Engineer: The target is the ribonuclease P protein component from Actinomycetes: MLPPAARLRRRAEFAATTRGGRRAGRGSLVVHLAPPDGDATVPRVGFAVSRAVGNAVVRNTVRRRLRHLVRDRLDTLPDGSTLVVRALPAAAERTFQELARDLDAALTAAREPRRGGPRQPGRTGMKARRSGGAS

The starting nanobody, numbered sequentially along its chain, is: QVQLQESGGGLVQPGGSLRLSCAASGSIDLIIAMGWYRQVPGKERELVATILVTGKTNFADSARGRFTISRGNAKNTVYLQMNNLKPEDTAVYYCWSGDFDEIGRGTWGQGTQVTVSS

Predicted structure:
Amino acid sequence: MLPPAARLRRRAEFAATTRGGRRAGRGSLVVHLAPPDGDATVPRVGFAVSRAVGNAVVRNTVRRRLRHLVRDRLDTLPDGSTLVVRALPAAAERTFQELARDLDAALTAAREPRRGGPRQPGRTGMKARRSGGAS
Amino acid sequence: QVQLQESGGGLVQPGGSLRLSCAASGSIDLIIAMGWYRQVPGKERELVATILVTGKTNFADSARGRFTISRGNAKNTVYLQMNNLKPEDTAVYYCWSGDFDEIGRGTWGQGTQVTVSS
């Protein structure tokens, strides 16, 4: 068991990934993908499967299936990156193949460049609806 | 809960070779990576090599070209082949595993001594 101070650092790392990483949601999954921190070389992976997904048996099943799916895709992650996969309640109803499709779509979207200015226009949907001065 | 057991350390002359083994047991289906770190007294542990469950490897500069890392057929054992050993390779070598538990969590072995001296 990790000491309390060590566990707190693990939680902070988890939060940093979800706060500072690229976020993409597809179907039953949301992923956060953060670039390497320091000189890390091994990808790090965490799963967020809340009680909203179901009871303990359901959550463990979803977590196990996501582990298998991510395990097959580790080489697609940048070296030393950190990945958090969050299961939405719909994940409990997915077949294994549907979950794989959701994961692949989410990972693809999270790896696409997103830019500030001078960002290139991406598939961000519509332009900002800010009531700019021209109106 | 993963347990790691190292073996294969020992005394060797400069230029010699050793093969370290690390066997994982327990919740091995959670493992996504295994590897080796080493520690010289008075210094921090430093990476030597890692291998993902996919077979992808990474090496510290000090090990590149002289050491190789591989997994056994059962995928719960990892080997470090160390060739052309030098006195500066003298250290305690620790097996490490990373798993799907929490970000940054890993398991360490107890360590095996490697001593390179004439």
């Amino acid at each position: 068991m990790l000491p309390p101070a060590a566990r707190l650092r693990r939680r902070a790392e988890f939060a940093a990934t979800t706060r500072g990483g690229r976020r993409a949601g597809r179907g039953s999954l949301v992923v956060h993908l953060a670039p390497p921190d320091g000189d890390a070389t091994v990808p790090r992976v965490g799963f967020a499967v809340s009680r909203a997904v179901g009871n303990a048996v359901v959550r463990n099943t979803v977590r196990r299936r996501l582990r298998h799916l991510v395990r097959d895709r580790l080489d697609t992650l940048p070296d030393g990156s950190t990945l958090v996969v969050r299961a939405l309640p719909a994940a409990a109803e997915r077949t294994f193949q549907e979950l794989a499709r959701d994961l692949d779509a989410a990972l693809t979207a999270a790896r696409e460049p997103r830019r500030g200015g001078p960002r290139q226009p991406g598939r961000t949907g519509m332009k900002a609806r800010r009531s700019g001065g021209a109106s | 809960q993963v347990q790691l057991q190292e073996s294969g350390g020992g005394l060797v002359q400069p230029g010699g070779s050793l093969r370290l083994s690390c066997a994982a047991s327990g919740s091995i289906d959670l493992i996504i990576a295994m590897g080796w770190y080493r520690q010289v007294p008075g210094k921090e542990r430093e990476l030597v090599a890692t291998i993902l469950v996919t077979g992808k490897t990474n090496f510290a500069d000090s090990a590149r070209g002289r050491f190789t890392i591989s997994r056994g057929n059962a995928k719960n054992t990892v080997y470090l082949q160390m060739n052309n050993l030098k006195p500066e390779d003298t250290a305690v070598y620790y097996c490490w595993s990373g798993d799907f538990d929490e970000i940054g969590r890993g398991t360490w072995g107890q360590g095996t001594q490697v001593t390179v001296s004439s």

Analyst: All structures and outcomes here are model predictions, not experimental results.

Engineer: In the first trial, does I103L in the nanobody's CDR3 favour binding or disfavour it?

Analyst: Neither, the prediction suggests. Isoleucine rests against target F14, R44 and T82. Leucine trades T82 for E13 and V45 and adds a backbone hydrogen bond to R44, so the site seems to accept either hydrophobic shape. The starting design remains the current lead.

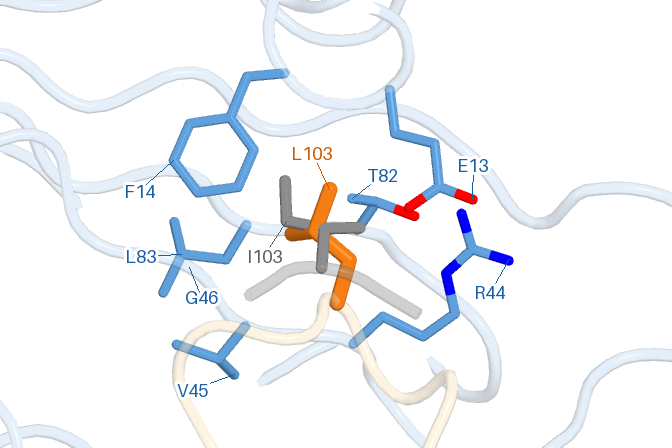
I103L beside target F14, R44 and V45, with the old side chain gray, the new one orange and target residues blue. The close-ups each come from a single predicted structure, whose polar contacts are dashed; the text goes by what most predictions agree on, which may be fewer bonds.

Engineer: Does G106N, also in CDR3, make this a better binder?

Analyst: No, it is predicted to be a worse one. Neither residue holds a steady target contact, so the contacts don't explain it. The loop may need glycine's flexibility.

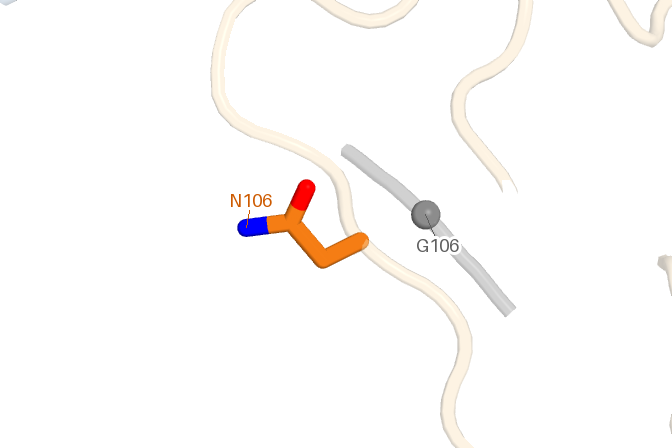
G106N, with no target residue near enough to draw.

Engineer: Is the variant with T54S in CDR2 and F100V in CDR3 a weaker or stronger partner?

Analyst: Much weaker, the model suggests, and it cannot be placed reliably. Binder T54 hydrogen-bonds to target D75, while binder F100 lies across target V45, F47, R67, V70 and R71. Valine is probably too small for that patch, though T54S could share the blame.

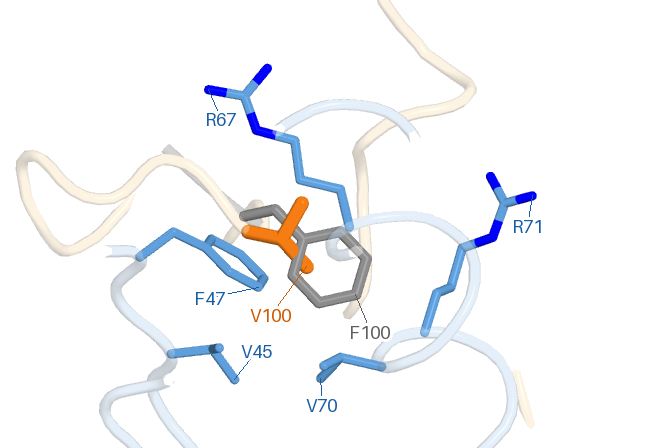
F100V with target V45, F47, R67, V70 and R71.

Engineer: Would T50V in CDR2 with F100R be expected to raise or lower binding?

Analyst: Lower it sharply, most likely, again with no dependable pose. Binder T50 normally touches target V42. Arginine at 100 would bring positive charge to a hydrophobic patch bordered by arginines, a plausible problem that this pair cannot isolate.

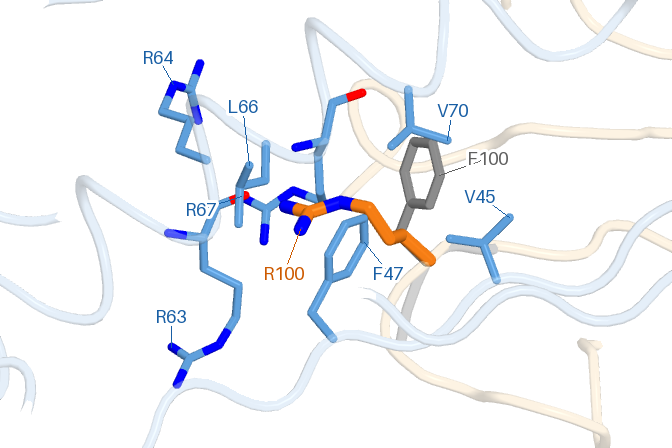
F100R, laid onto the earlier design's pose, near target V45, F47 and R67.

Engineer: Assess whether L30K in CDR1 damages binding.

Analyst: It doesn't; predicted binding is stable. Leucine leans on target R67, whereas lysine only grazes R67 and R71. That leucine contact seems dispensable, but the current lead stays.

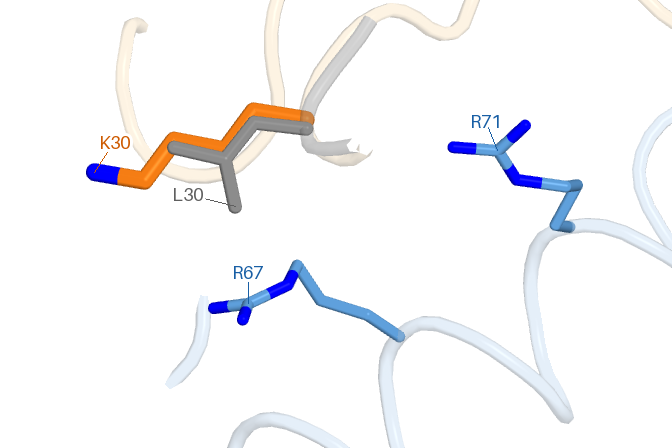
L30K near target R67 and R71.

Engineer: Do L30E, V53L in CDR2 and G104R in CDR3 together favour binding or disfavour it?

Analyst: They strongly disfavour it in the prediction. Binder E30 forms a salt bridge with target R67, and binder L53 adds target L74 to its R71 contact. Where glycine only brushed the target, binder R104 pairs with E13 and D37 but sits near the positive R44. That repulsion may count, yet no single swap can be blamed.

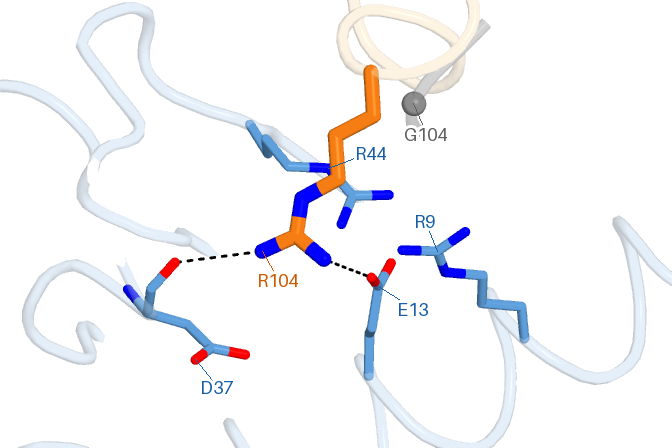
G104R near target E13, D37 and R44, with the old binder laid onto the new pose.

Engineer: Do I32E in CDR1 with D99E and F100M in CDR3 make a better binder?

Analyst: No, a far worse one by prediction, with no trustworthy pose. Binder D99 only skims target V45. The likelier costs are replacing binder I32, which meets the hydrophobic target L74, with a charge, and exchanging the ring at 100 for a flexible chain.

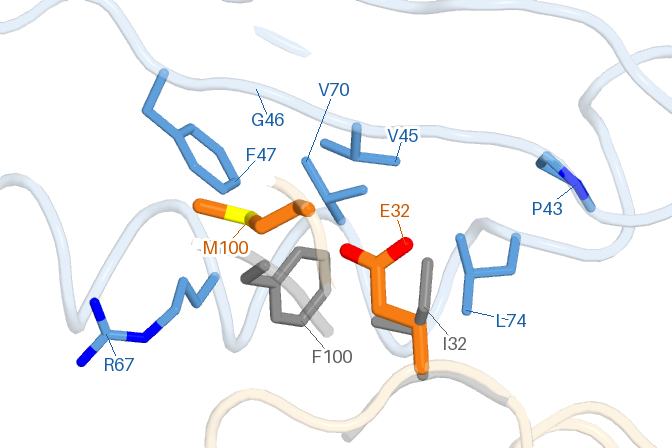
F100M and I32E, laid onto the earlier design's pose, near target V45, F47 and L74.

Engineer: Is the G98N variant, changed in CDR3, a weaker or stronger partner?

Analyst: Stronger, it appears from the model. Glycine has no steady contact, while asparagine lightly touches target V42, P43 and R44, and binder T54 gains contact with target L74. These additions are modest, so asparagine may also help shape the loop. This becomes the current lead.

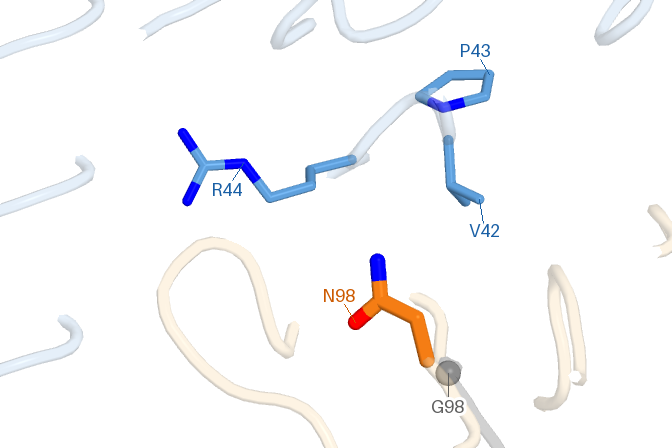
G98N beside target V42, P43 and R44.

Engineer: Relative to that lead, would N98H with D101T, both in CDR3, raise or lower binding?

Analyst: Lower it greatly, the prediction says. Binder H98 settles against target R44. In the current lead, binder D101 forms a salt bridge with target R10 and hydrogen bonds to the backbone of V45 and F47; threonine keeps only a faint touch on R10. I suspect that loss, though both swaps could contribute.

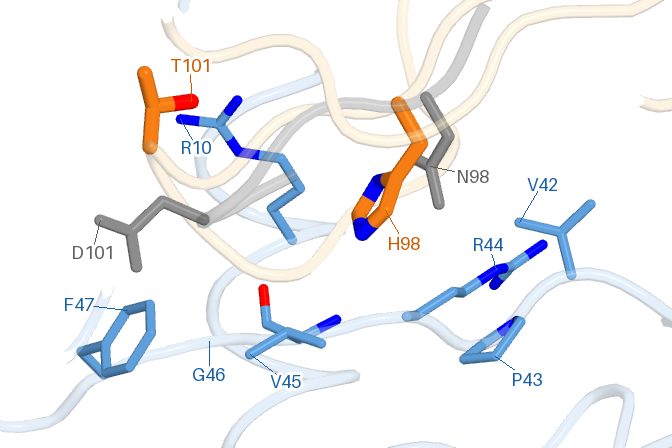
D101T and N98H near target R10, R44, V45 and F47.

Engineer: Assess whether F100L with G104S damages binding.

Analyst: It does; predicted binding suffers. Leucine keeps target V45, F47 and R67 but loses V70 and R71, as might be expected of a smaller side chain. Serine loses glycine's backbone hydrogen bond to target E13. Either could matter.

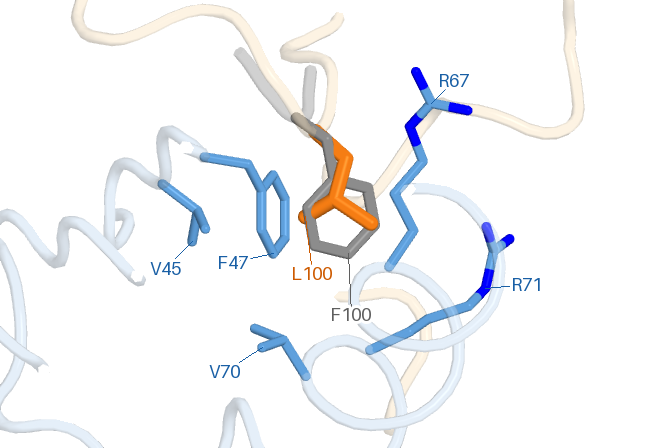
F100L with target V45, F47, R67, V70 and R71.

Engineer: Does I103L favour binding or disfavour it now that N98 is present?

Analyst: Neither, the model again suggests. Leucine keeps target F14 and the backbone bond to R44, exchanging G46 and T82 for E13 and V45. It looks like an even trade, and the current lead stays.

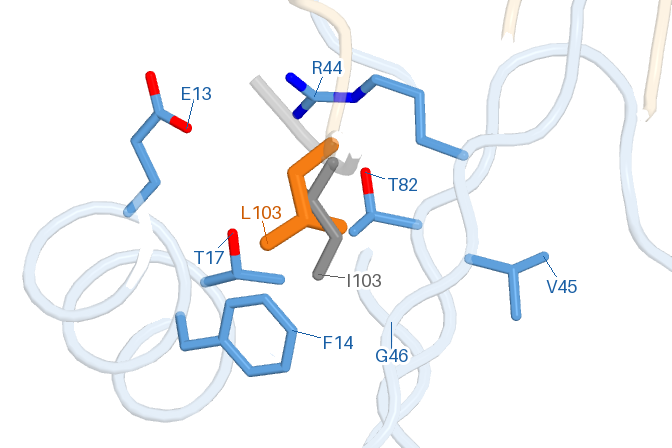
I103L near target E13, F14, R44 and V45.

Engineer: Do E102Q, I103L and R105D, all in CDR3, make a better binder?

Analyst: Yes, they are predicted to, and all carry into the current lead. Position 102 touches the target only lightly before and after, and leucine still sits against target F14. Binder R105 lay near target R9, positive against positive, whereas aspartate has no steady contact. Since I103L alone is neutral, relief of that repulsion is plausible, but E102Q may contribute.

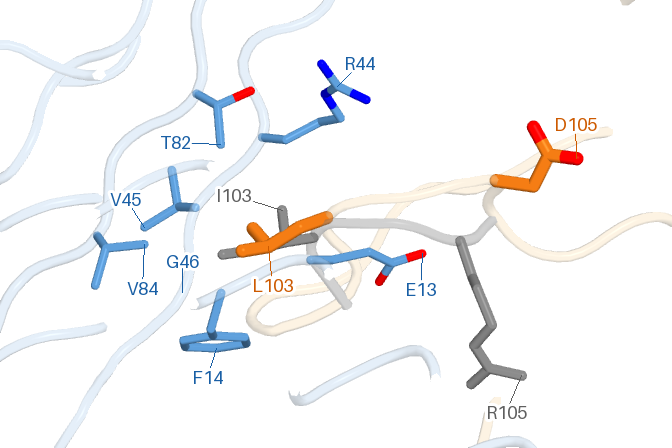
I103L and R105D, with target E13, F14, R44 and V45.

Engineer: On this lead, is the G106N variant a weaker or stronger partner?

Analyst: Much weaker, by prediction. Position 106 still has no steady target contact, although those of binder D101 and L103 shift. A second setback suggests that glycine supports the loop's conformation.

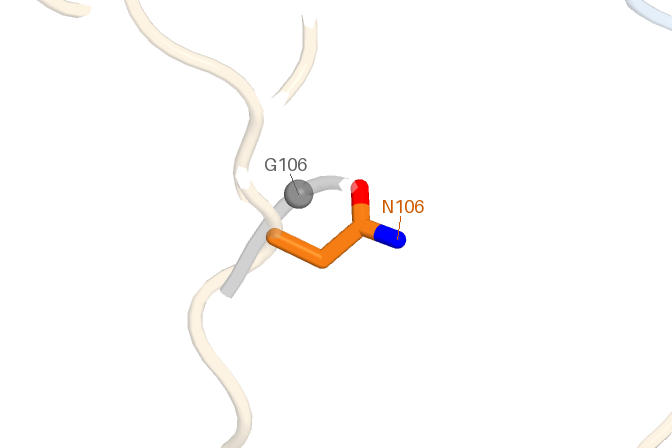
G106N, with no target residue within drawing range.

Engineer: Would D99E with G104R be expected to raise or lower binding?

Analyst: Raise it, most likely, and both join the current lead. Glutamate skims target V45 just as aspartate did. Arginine replaces glycine's backbone bond to target E13 with packing there, a salt bridge to D37 and a backbone bond to R44. That could explain the gain, but neither swap is tested alone, and each appeared earlier in a much poorer combination.

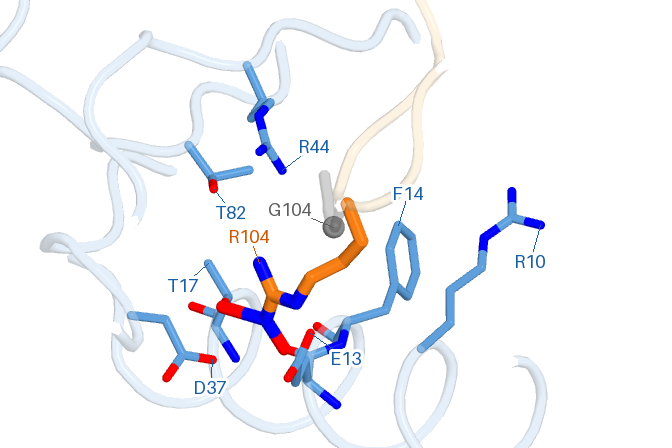
G104R among target E13, D37 and R44.

Engineer: Assess whether D101I damages binding.

Analyst: It does; predicted binding suffers badly. Aspartate hydrogen-bonds to the backbone of target V45 and F47, at the edge of a strand. Isoleucine loses these bonds and merely brushes target L2 and R10. This single swap suggests that aspartate anchors the loop, which fits the D101T variant too.

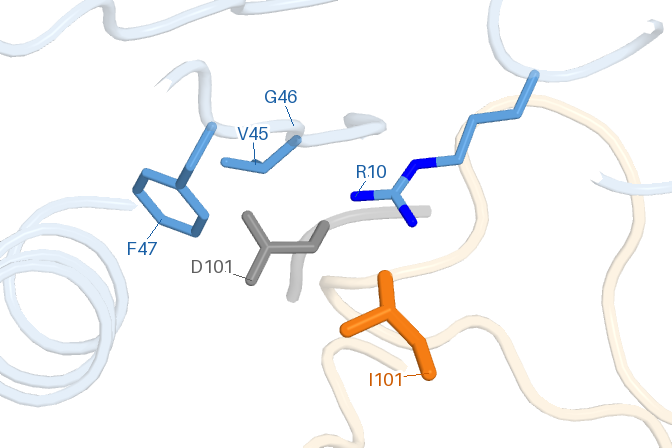
D101I near target R10, V45, G46 and F47.

Engineer: Does D105E favour binding or disfavour it?

Analyst: Neither, it seems from the model. Aspartate only grazes target R44. The longer glutamate reaches a salt bridge with target R9 but approaches the negative E13, and binder R104 loses its bridge to target D37. These effects may cancel, and the current lead stays.

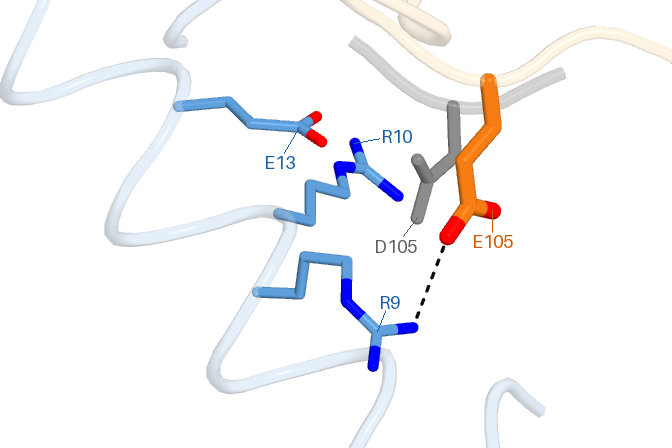
D105E near target R9, R10 and E13.

Engineer: Which design is best overall?

Analyst: The one carrying G98N, D99E, E102Q, I103L, G104R and R105D. It is predicted to bind far better than the start, with a confidently modelled interface: QVQLQESGGGLVQPGGSLRLSCAASGSIDLIIAMGWYRQVPGKERELVATILVTGKTNFADSARGRFTISRGNAKNTVYLQMNNLKPEDTAVYYCWSNEFDQLRDGTWGQGTQVTVSS

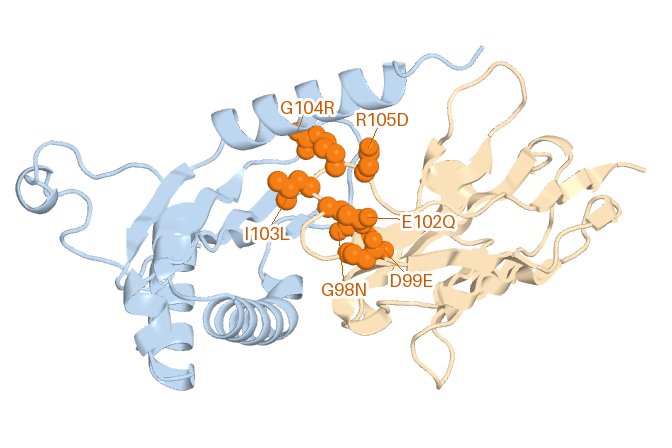
The final complex, target pale blue and binder pale orange, with side chains that differ from the start as orange spheres.

Engineer: What does this target want from a binder?

Analyst: The predictions favour a CDR3 anchored to the target's strand around V45 and F47, with aspartate at binder 101 for hydrogen bonds. They also favour phenylalanine at 100 across the neighbouring hydrophobic patch, though its replacements all came with other swaps. Binder 103 takes isoleucine or leucine against target F14, and asparagine beats glycine at 98. In the best combination, binder R104 reaches target D37, and 105 is acidic.

Around that core, binder A33, T50, L52 and W96 surround target V42, binder I32 meets target L74, and binder T54 and K56 supply polar partners for target D75 and D79.

The predictions argue against replacing binder F100, D101 or G106, and perhaps against positive charge near target R9. An extra salt bridge is no guarantee of better modelled binding on this surface of closely mixed charges.